# Recognizing a Helical Surface on a RimK-like Protein with a Nanobody

A surface that mixes leucines and isoleucines with serines poses a double problem: its partner must cover exposed hydrocarbon while accommodating hydroxyl groups that would otherwise bond to water. Here such a surface, made mostly of helix and loop, belonged to a RimK-like ATPgrasp N-terminal domain-containing protein from a Candidatus Bathyarchaeota archaeon. The binder was a 123-residue nanobody. All structures and binding outcomes described here came from computation rather than experiment.

Target sequence: MNYKYAVCAQPLIGHIATYKAFFGKCDSNDEKVNEISKKVYETFKIPICKLHMQHVDGETYLCGLQHLTLEEISPSDISAISSHISAILGRGEFN

Starting nanobody: QVQLQESGGGLVQAGDSLRLSCAASGRPLILNVMGWFRQAPGKEREFVAASGDSTYYADSVKGRFTISRNNAKNTVYLQMNSLKPEDTAVYYCVAVALGLGDGSDSLEIVAYWGQGTQVTVSS

Computed backbone of the complex, before any changes:
Amino acid sequence: MNYKYAVCAQPLIGHIATYKAFFGKCDSNDEKVNEISKKVYETFKIPICKLHMQHVDGETYLCGLQHLTLEEISPSDISAISSHISAILGRGEFN
Amino acid sequence: QVQLQESGGGLVQAGDSLRLSCAASGRPLILNVMGWFRQAPGKEREFVAASGDSTYYADSVKGRFTISRNNAKNTVYLQMNSLKPEDTAVYYCVAVALGLGDGSDSLEIVAYWGQGTQVTVSS
Repeated sequence: MNYKYAVCAQPLIGHIATYKAFFGKCDSNDEKVNEISKKVYETFKIPICKLHMQHVDGETYLCGLQHLTLEEISPSDISAISSHISAILGRGEFN
Repeated sequence: QVQLQESGGGLVQAGDSLRLSCAASGRPLILNVMGWFRQAPGKEREFVAASGDSTYYADSVKGRFTISRNNAKNTVYLQMNSLKPEDTAVYYCVAVALGLGDGSDSLEIVAYWGQGTQVTVSS
């Protein structure tokens, strides 16, 4: 098992949150969270992961990236992943 | 692993109907997305329909083809009505599932493809 961690260089005064990210999108209305998630997906091509982000003084920073495990997946997560995959199939992009 | 078996293909006349079936067997599927692609001679494989959380159709088949499923049997169906010569192709079933990496807790997305069933529509 190989997990990938990013080391956060930010001060420890911030709030750290974890987000499930599917195909570059998190279940969040936060524009910065989704922007970071999109960039991570474009860079690493990992379609299913969790992202650890620090929120400090109105700024958001990526602190870590881990794979998701089966026990971390909810029924709503399965629906979201299914929707992404179905759209990818419909665009002819899945191979 | 997962094996997909298509059935229901054949030779029909324009305007006829056919129903394709695809049964998945082997390892249970966690992510239940199944669909159909087709490939005509000399053309690239193209999307036809998919069933997951919702249903999706290629524009060329909307209103004529209907995808449905029996989750208890892990089977997907494609009802093809008002067939045209342009629908002539090998039809492939696809299933997309969540799997675990070998010896790991990590989730990954895996696609399984059937061997295909021929549909030929005569003028």

Numbering is sequential along each chain and follows no antibody scheme. In the starting model, the nanobody's CDR1 and CDR2 loops and part of its framework lay along the target helix from Ile78 to Gly90. CDR3 met the target segment from His67 to Ile73 and a nonpolar patch around Phe23 and Ile48. At each step, a script made one replacement in the parent sequence, the best design up to that point, and the two were compared.

## Step 1: S106D

S106D in CDR3 left predicted affinity about the same and was not kept. Aspartate lay against target His67 as serine had, with no evident benefit from its charge. Elsewhere, binder Asn32 gained hydrogen bonds to target Ser82 and contact with Ile85, while binder Ile109 lost target Phe94.

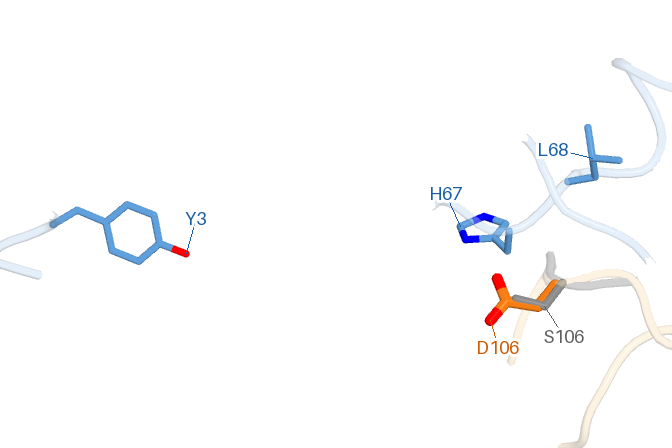
S106D near target Tyr3, His67 and Leu68, with the old side chain gray, the new one orange and target residues blue. Each close-up shows one of several predicted models, with close polar atoms joined by dashes; a bond that most other predictions lack is treated as absent in the text.

## Step 2: I109W

The predicted effect of I109W in CDR3 was strongly negative. Isoleucine had nestled among target Phe23, Pro47, Ile48, Ile85 and Phe94, whereas the variant could not be placed reliably. Tryptophan is also hydrophobic, so its large, rigid ring was the likely obstacle.

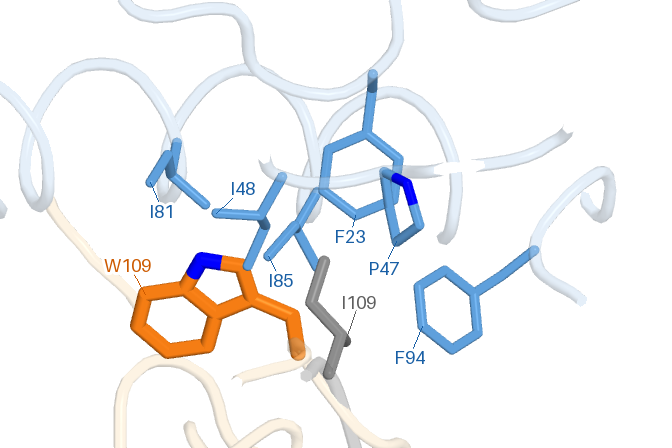
I109W among target Phe23, Pro47, Ile48, Ile81, Ile85 and Phe94.

## Step 3: L31I

L31I in CDR1 had a neutral predicted effect, and the parent sequence stood. Leucine had covered target Ile78, Ile81, Ser82 and Ile85, but isoleucine made no consistent contact, and binder Ile109 lost target Phe94. Gains elsewhere may have compensated: binder Asn32 engaged target Ser82 and Ile85, and binder Trp113 reached target Phe94.

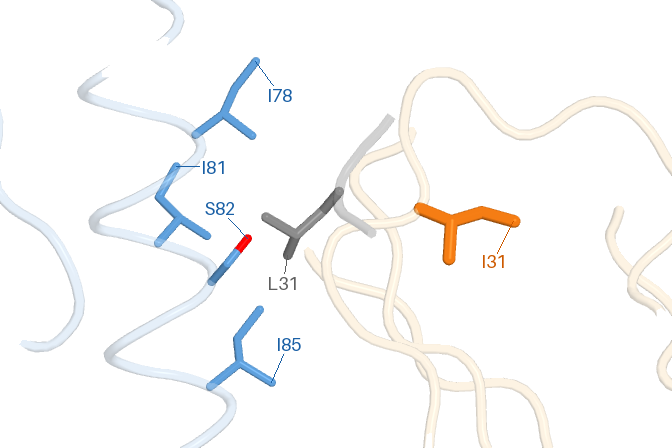
L31I with target Ile78, Ile81, Ser82 and Ile85.

## Step 4: L31Y

Predicted affinity decreased with L31Y. Where leucine had rested on the target helix, tyrosine yielded no dependable binding arrangement. Since isoleucine was tolerated, the position seemed to suit a medium aliphatic group better than a larger ring bearing a hydroxyl.

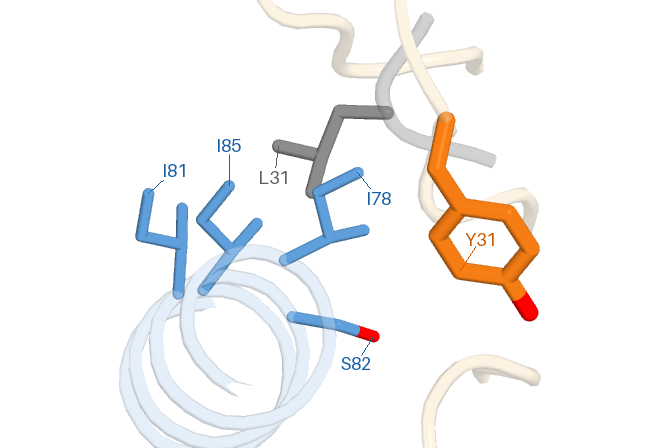
L31Y with target Ile78, Ile81, Ser82 and Ile85.

## Step 5: V33I

V33I in CDR1 made little difference to predicted affinity and was not adopted. Both side chains pressed against target Ser82 and Ile85. The extra carbon apparently fitted but found no new partner.

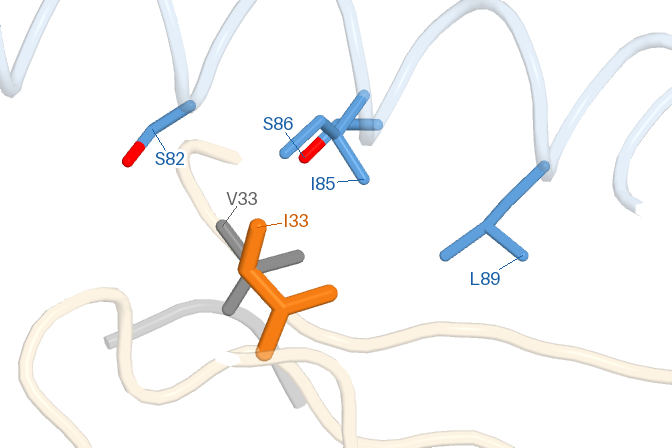
V33I beside target Ser82, Ile85, Ser86 and Leu89.

## Step 6: L98P

With L98P in CDR3, predicted affinity decreased sharply. Leucine had only grazed target Ile48, so that contact hardly explained why the variant gave no convincing complex. Proline restricts the backbone and lacks an amide hydrogen, and may have distorted the loop.

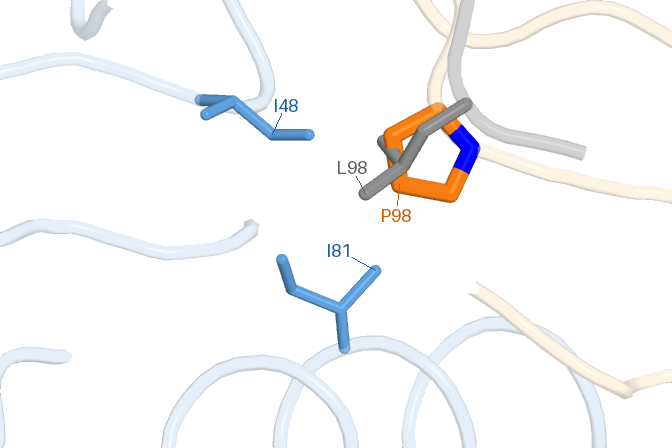
L98P near target Ile48 and Ile81.

## Step 7: L98R

L98R had a negative predicted effect. Leucine's light touch on target Ile48 gave way to an uncertain placement of the nanobody. A charge may be costly in these nonpolar surroundings; together with the proline result, this suggested that leucine helped support the shape of CDR3.

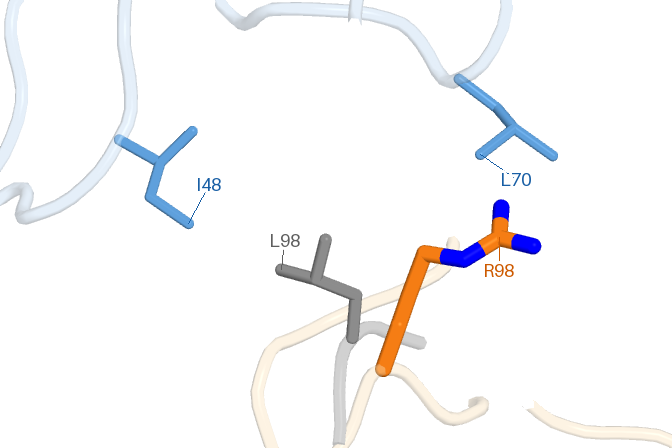
L98R laid onto the parent's pose, near target Ile48 and Leu70.

## Step 8: S104I

Predicted affinity held roughly steady after S104I in CDR3, and serine was retained. It had made no stable contact, and isoleucine merely brushed target Met1 and Asn2, probably burying too little surface to matter.

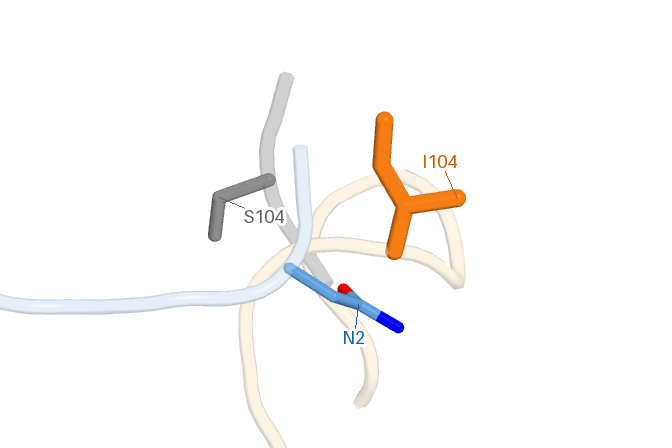
S104I near target Asn2, with the parent laid onto the variant's pose.

## Step 9: I109S

I109S brought a large decrease in predicted affinity. Small, polar serine could hardly reproduce isoleucine's packing in the patch around target Phe23 and Ile48, and no reliable complex emerged. Read alongside I109W, this implied a need for both nonpolar character and moderate size.

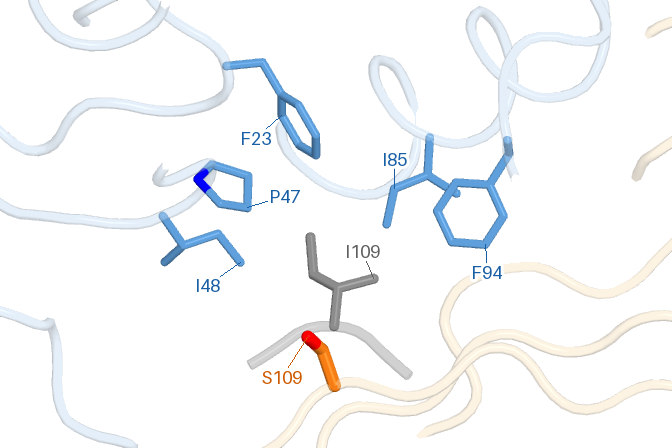
I109S laid onto the parent's pose, among target Phe23, Pro47, Ile48, Ile85 and Phe94.

## Step 10: D53Y

For D53Y in CDR2, the predicted effect was negative. Aspartate had skimmed target Ser79, Ser82 and Ser83, while the variant had no well-defined orientation. A compact hydrogen-bond acceptor plausibly suited this serine-rich face better than an aromatic ring.

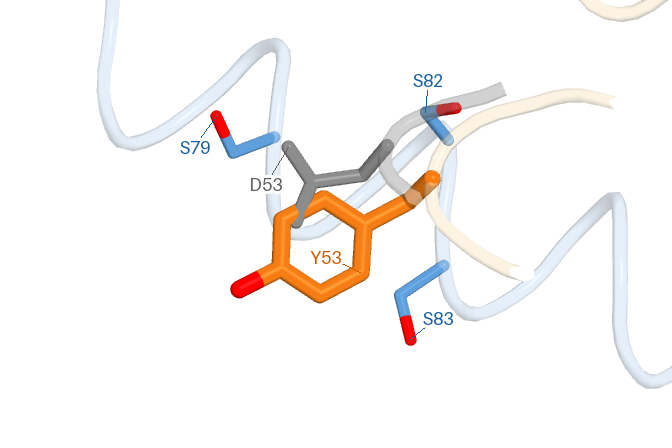
D53Y beside target Ser79, Ser82 and Ser83.

## Step 11: V33Y

V33Y greatly decreased predicted affinity. Valine had sat against target Ser82 and Ile85, and with tyrosine the nanobody found no clear seat. A space that accepted isoleucine was probably too tight for the ring.

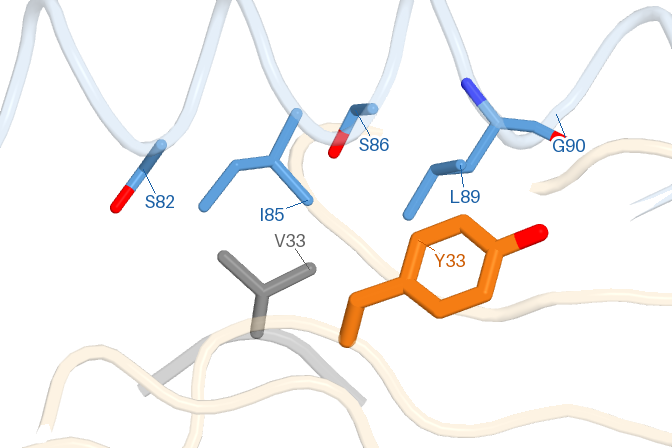
V33Y beside target Ser82, Ile85, Ser86, Leu89 and Gly90.

## Step 12: N32L

N32L in CDR1 greatly increased predicted affinity, and the variant became the parent sequence. Asparagine had lacked a steady partner. Leucine packed against target Ile81 and Ile85, and its backbone hydrogen-bonded to Ser82, although binder Ile109 lost target Phe94.

Asparagine had reached target Ser82 and Ile85 in steps 1 and 3 without a net benefit. The gain therefore probably came from covering the helix's isoleucines with hydrocarbon, which avoids the cost of stripping water from an amide.

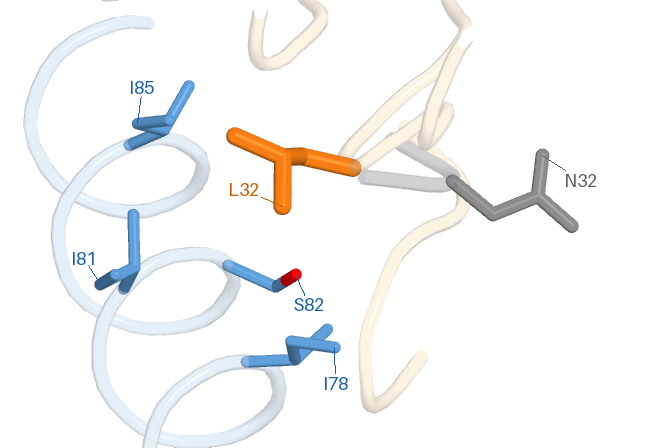
N32L with target Ile78, Ile81, Ser82 and Ile85.

## Step 13: D105Q

The predicted effect of D105Q in CDR3 was negligible, and it was not carried forward. Aspartate had hydrogen-bonded to target His67 and leaned on Thr69; glutamine only glanced off Leu68 and Thr69. The bond apparently contributed little, as is common where water competes.

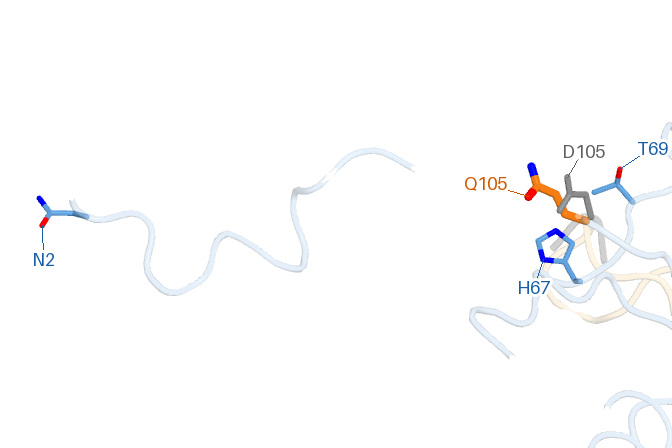
D105Q near target Asn2, His67 and Thr69.

## Step 14: V33Y

V33Y, now made alongside binder Leu32, again had a strongly negative predicted effect. Valine had still contacted target Ser82 and Ile85, and the tyrosine variant could not be positioned with confidence. The new neighbor evidently did not relieve the suspected crowding.

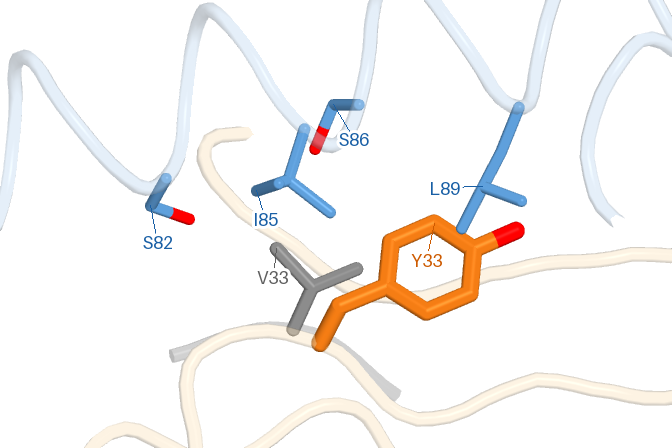
V33Y beside target Ser82, Ile85, Ser86 and Leu89.

## Step 15: V110Y

Predicted affinity increased with V110Y in CDR3, which joined N32L in the parent sequence. Neither valine nor tyrosine touched the target consistently, but binder Leu29 gained contact with target Leu70. An indirect effect on loop arrangement was possible, though the contacts did not establish a cause.

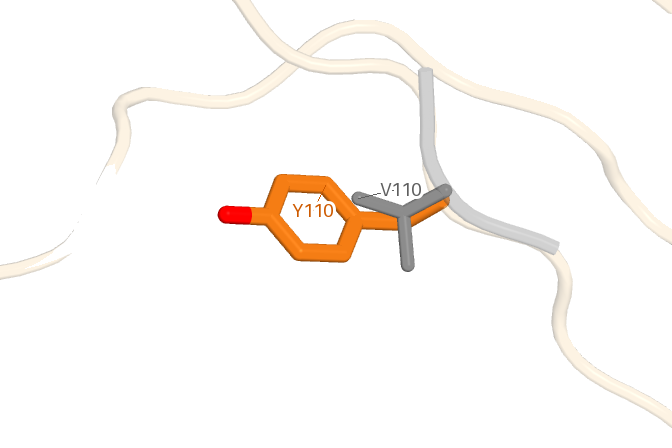
V110Y, with no target residue close enough to be drawn.

## Step 16: L107N

L107N in CDR3 decreased predicted affinity steeply. Leucine had lain along target Leu68, Thr69, Leu70 and Ile73, with a main-chain hydrogen bond to the backbone of Leu68. Asparagine could in principle make that bond, yet no trustworthy complex resulted, suggesting that nonpolar packing held this segment in place.

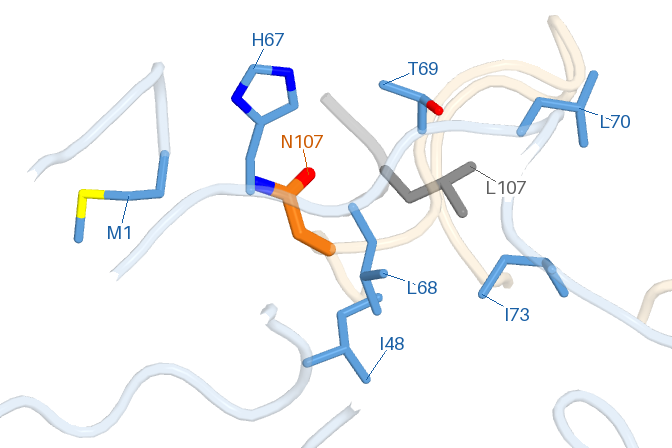
L107N laid onto the parent's pose, near target Ile48, His67 to Leu70, and Ile73.

## Step 17: L107K

The predicted effect of L107K was strongly negative too. With leucine no longer against target Leu68 to Leu70 and Ile73, the binding geometry became uncertain. Lysine's flexible chain and charged tip were apparently no substitute for branched hydrocarbon.

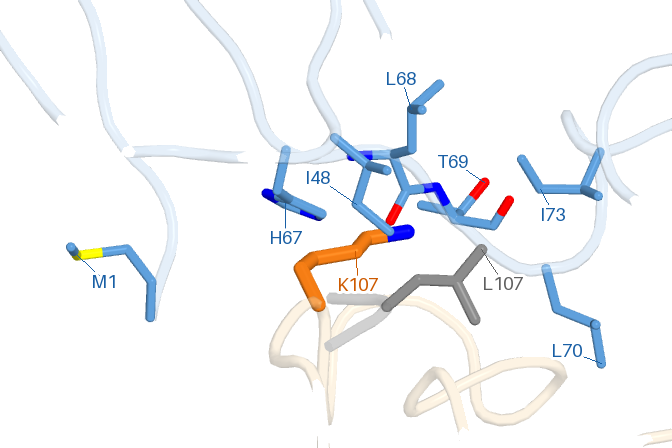
L107K laid onto the parent's pose, near target Ile48, His67 to Leu70, and Ile73.

## Step 18: I30Y

I30Y in CDR1 caused a large decrease in predicted affinity. Isoleucine, initially against target Leu70, by now rested on Ile78; the variant settled into no reliable arrangement. Tyrosine may have been too bulky or too polar for that contact.

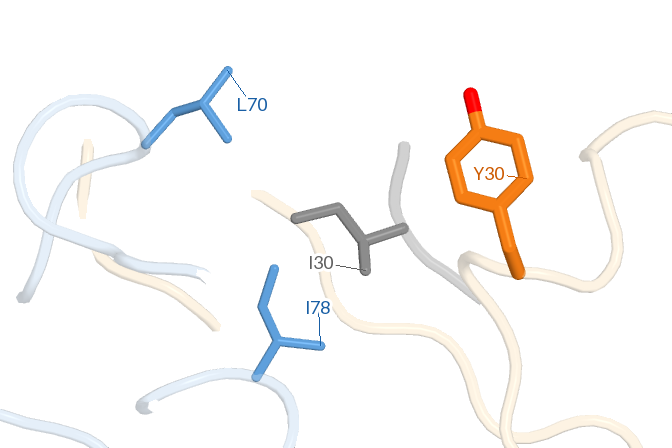
I30Y laid onto the parent's pose, near target Leu70 and Ile78.

## Step 19: E108G

E108G in CDR3 decreased predicted affinity. Glutamate's marginal contact with target Asn2 became an equally faint one with Ile48. Farther away, binder Leu29 lost target Leu70, binder Leu32 lost target Ile81, and binder Asp53 lost a hydrogen bond to target Ser79. Glycine's flexibility may have loosened the loop and shifted the whole nanobody.

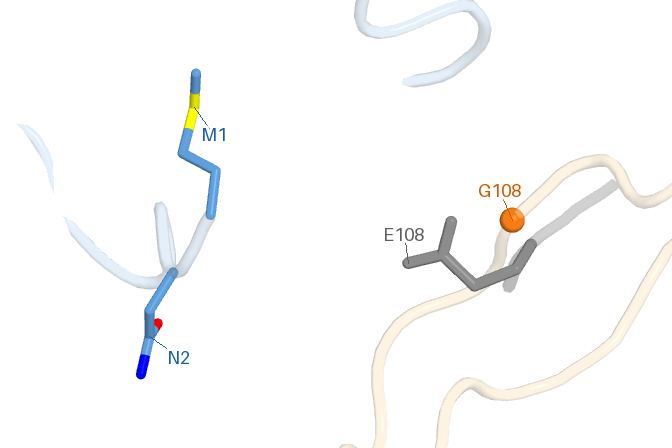
E108G near target Met1 and Asn2.

## The resulting design

The best design carried N32L and V110Y. Its predicted affinity was far above that of the starting nanobody, and its interface was modelled with moderate confidence.

Final sequence: QVQLQESGGGLVQAGDSLRLSCAASGRPLILLVMGWFRQAPGKEREFVAASGDSTYYADSVKGRFTISRNNAKNTVYLQMNSLKPEDTAVYYCVAVALGLGDGSDSLEIYAYWGQGTQVTVSS

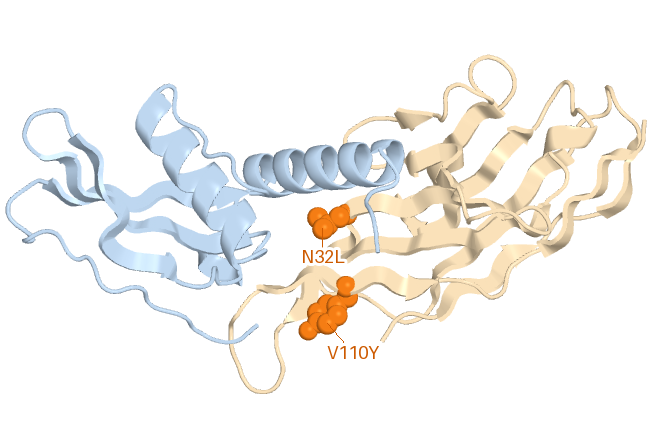
The final complex, with the target pale blue, the binder pale orange and the Leu32 and Tyr110 side chains as orange spheres.

## What this target wants from a binder

The predictions favored medium-sized aliphatic side chains at the core of the interface. Binder Ile30, Leu32 and Val33 covered the target helix at Ile78, Ile81 and Ile85. Binder Leu107 combined packing with a backbone bond to target Leu68, and binder Ile109 filled the patch around target Phe23 and Ile48. Binder Phe37, Phe47, Tyr56, Val96 and Ala111 extended the contact toward target Leu89 and Phe94, but were never varied.

At the rim, the models preferred aspartate to tyrosine at binder position 53, where it ultimately hydrogen-bonded to target Ser79 and Ser83, and were indifferent to the replacements tried at 104 to 106. They also favored binder Leu98, Glu108 and Tyr110 despite little or no direct contact, perhaps for supporting CDR3.

The predictions argued against large aromatic rings at binder positions 30, 31, 33 and 109, polar or charged replacements at 98, 107 and 109, and proline at 98 or glycine at 108.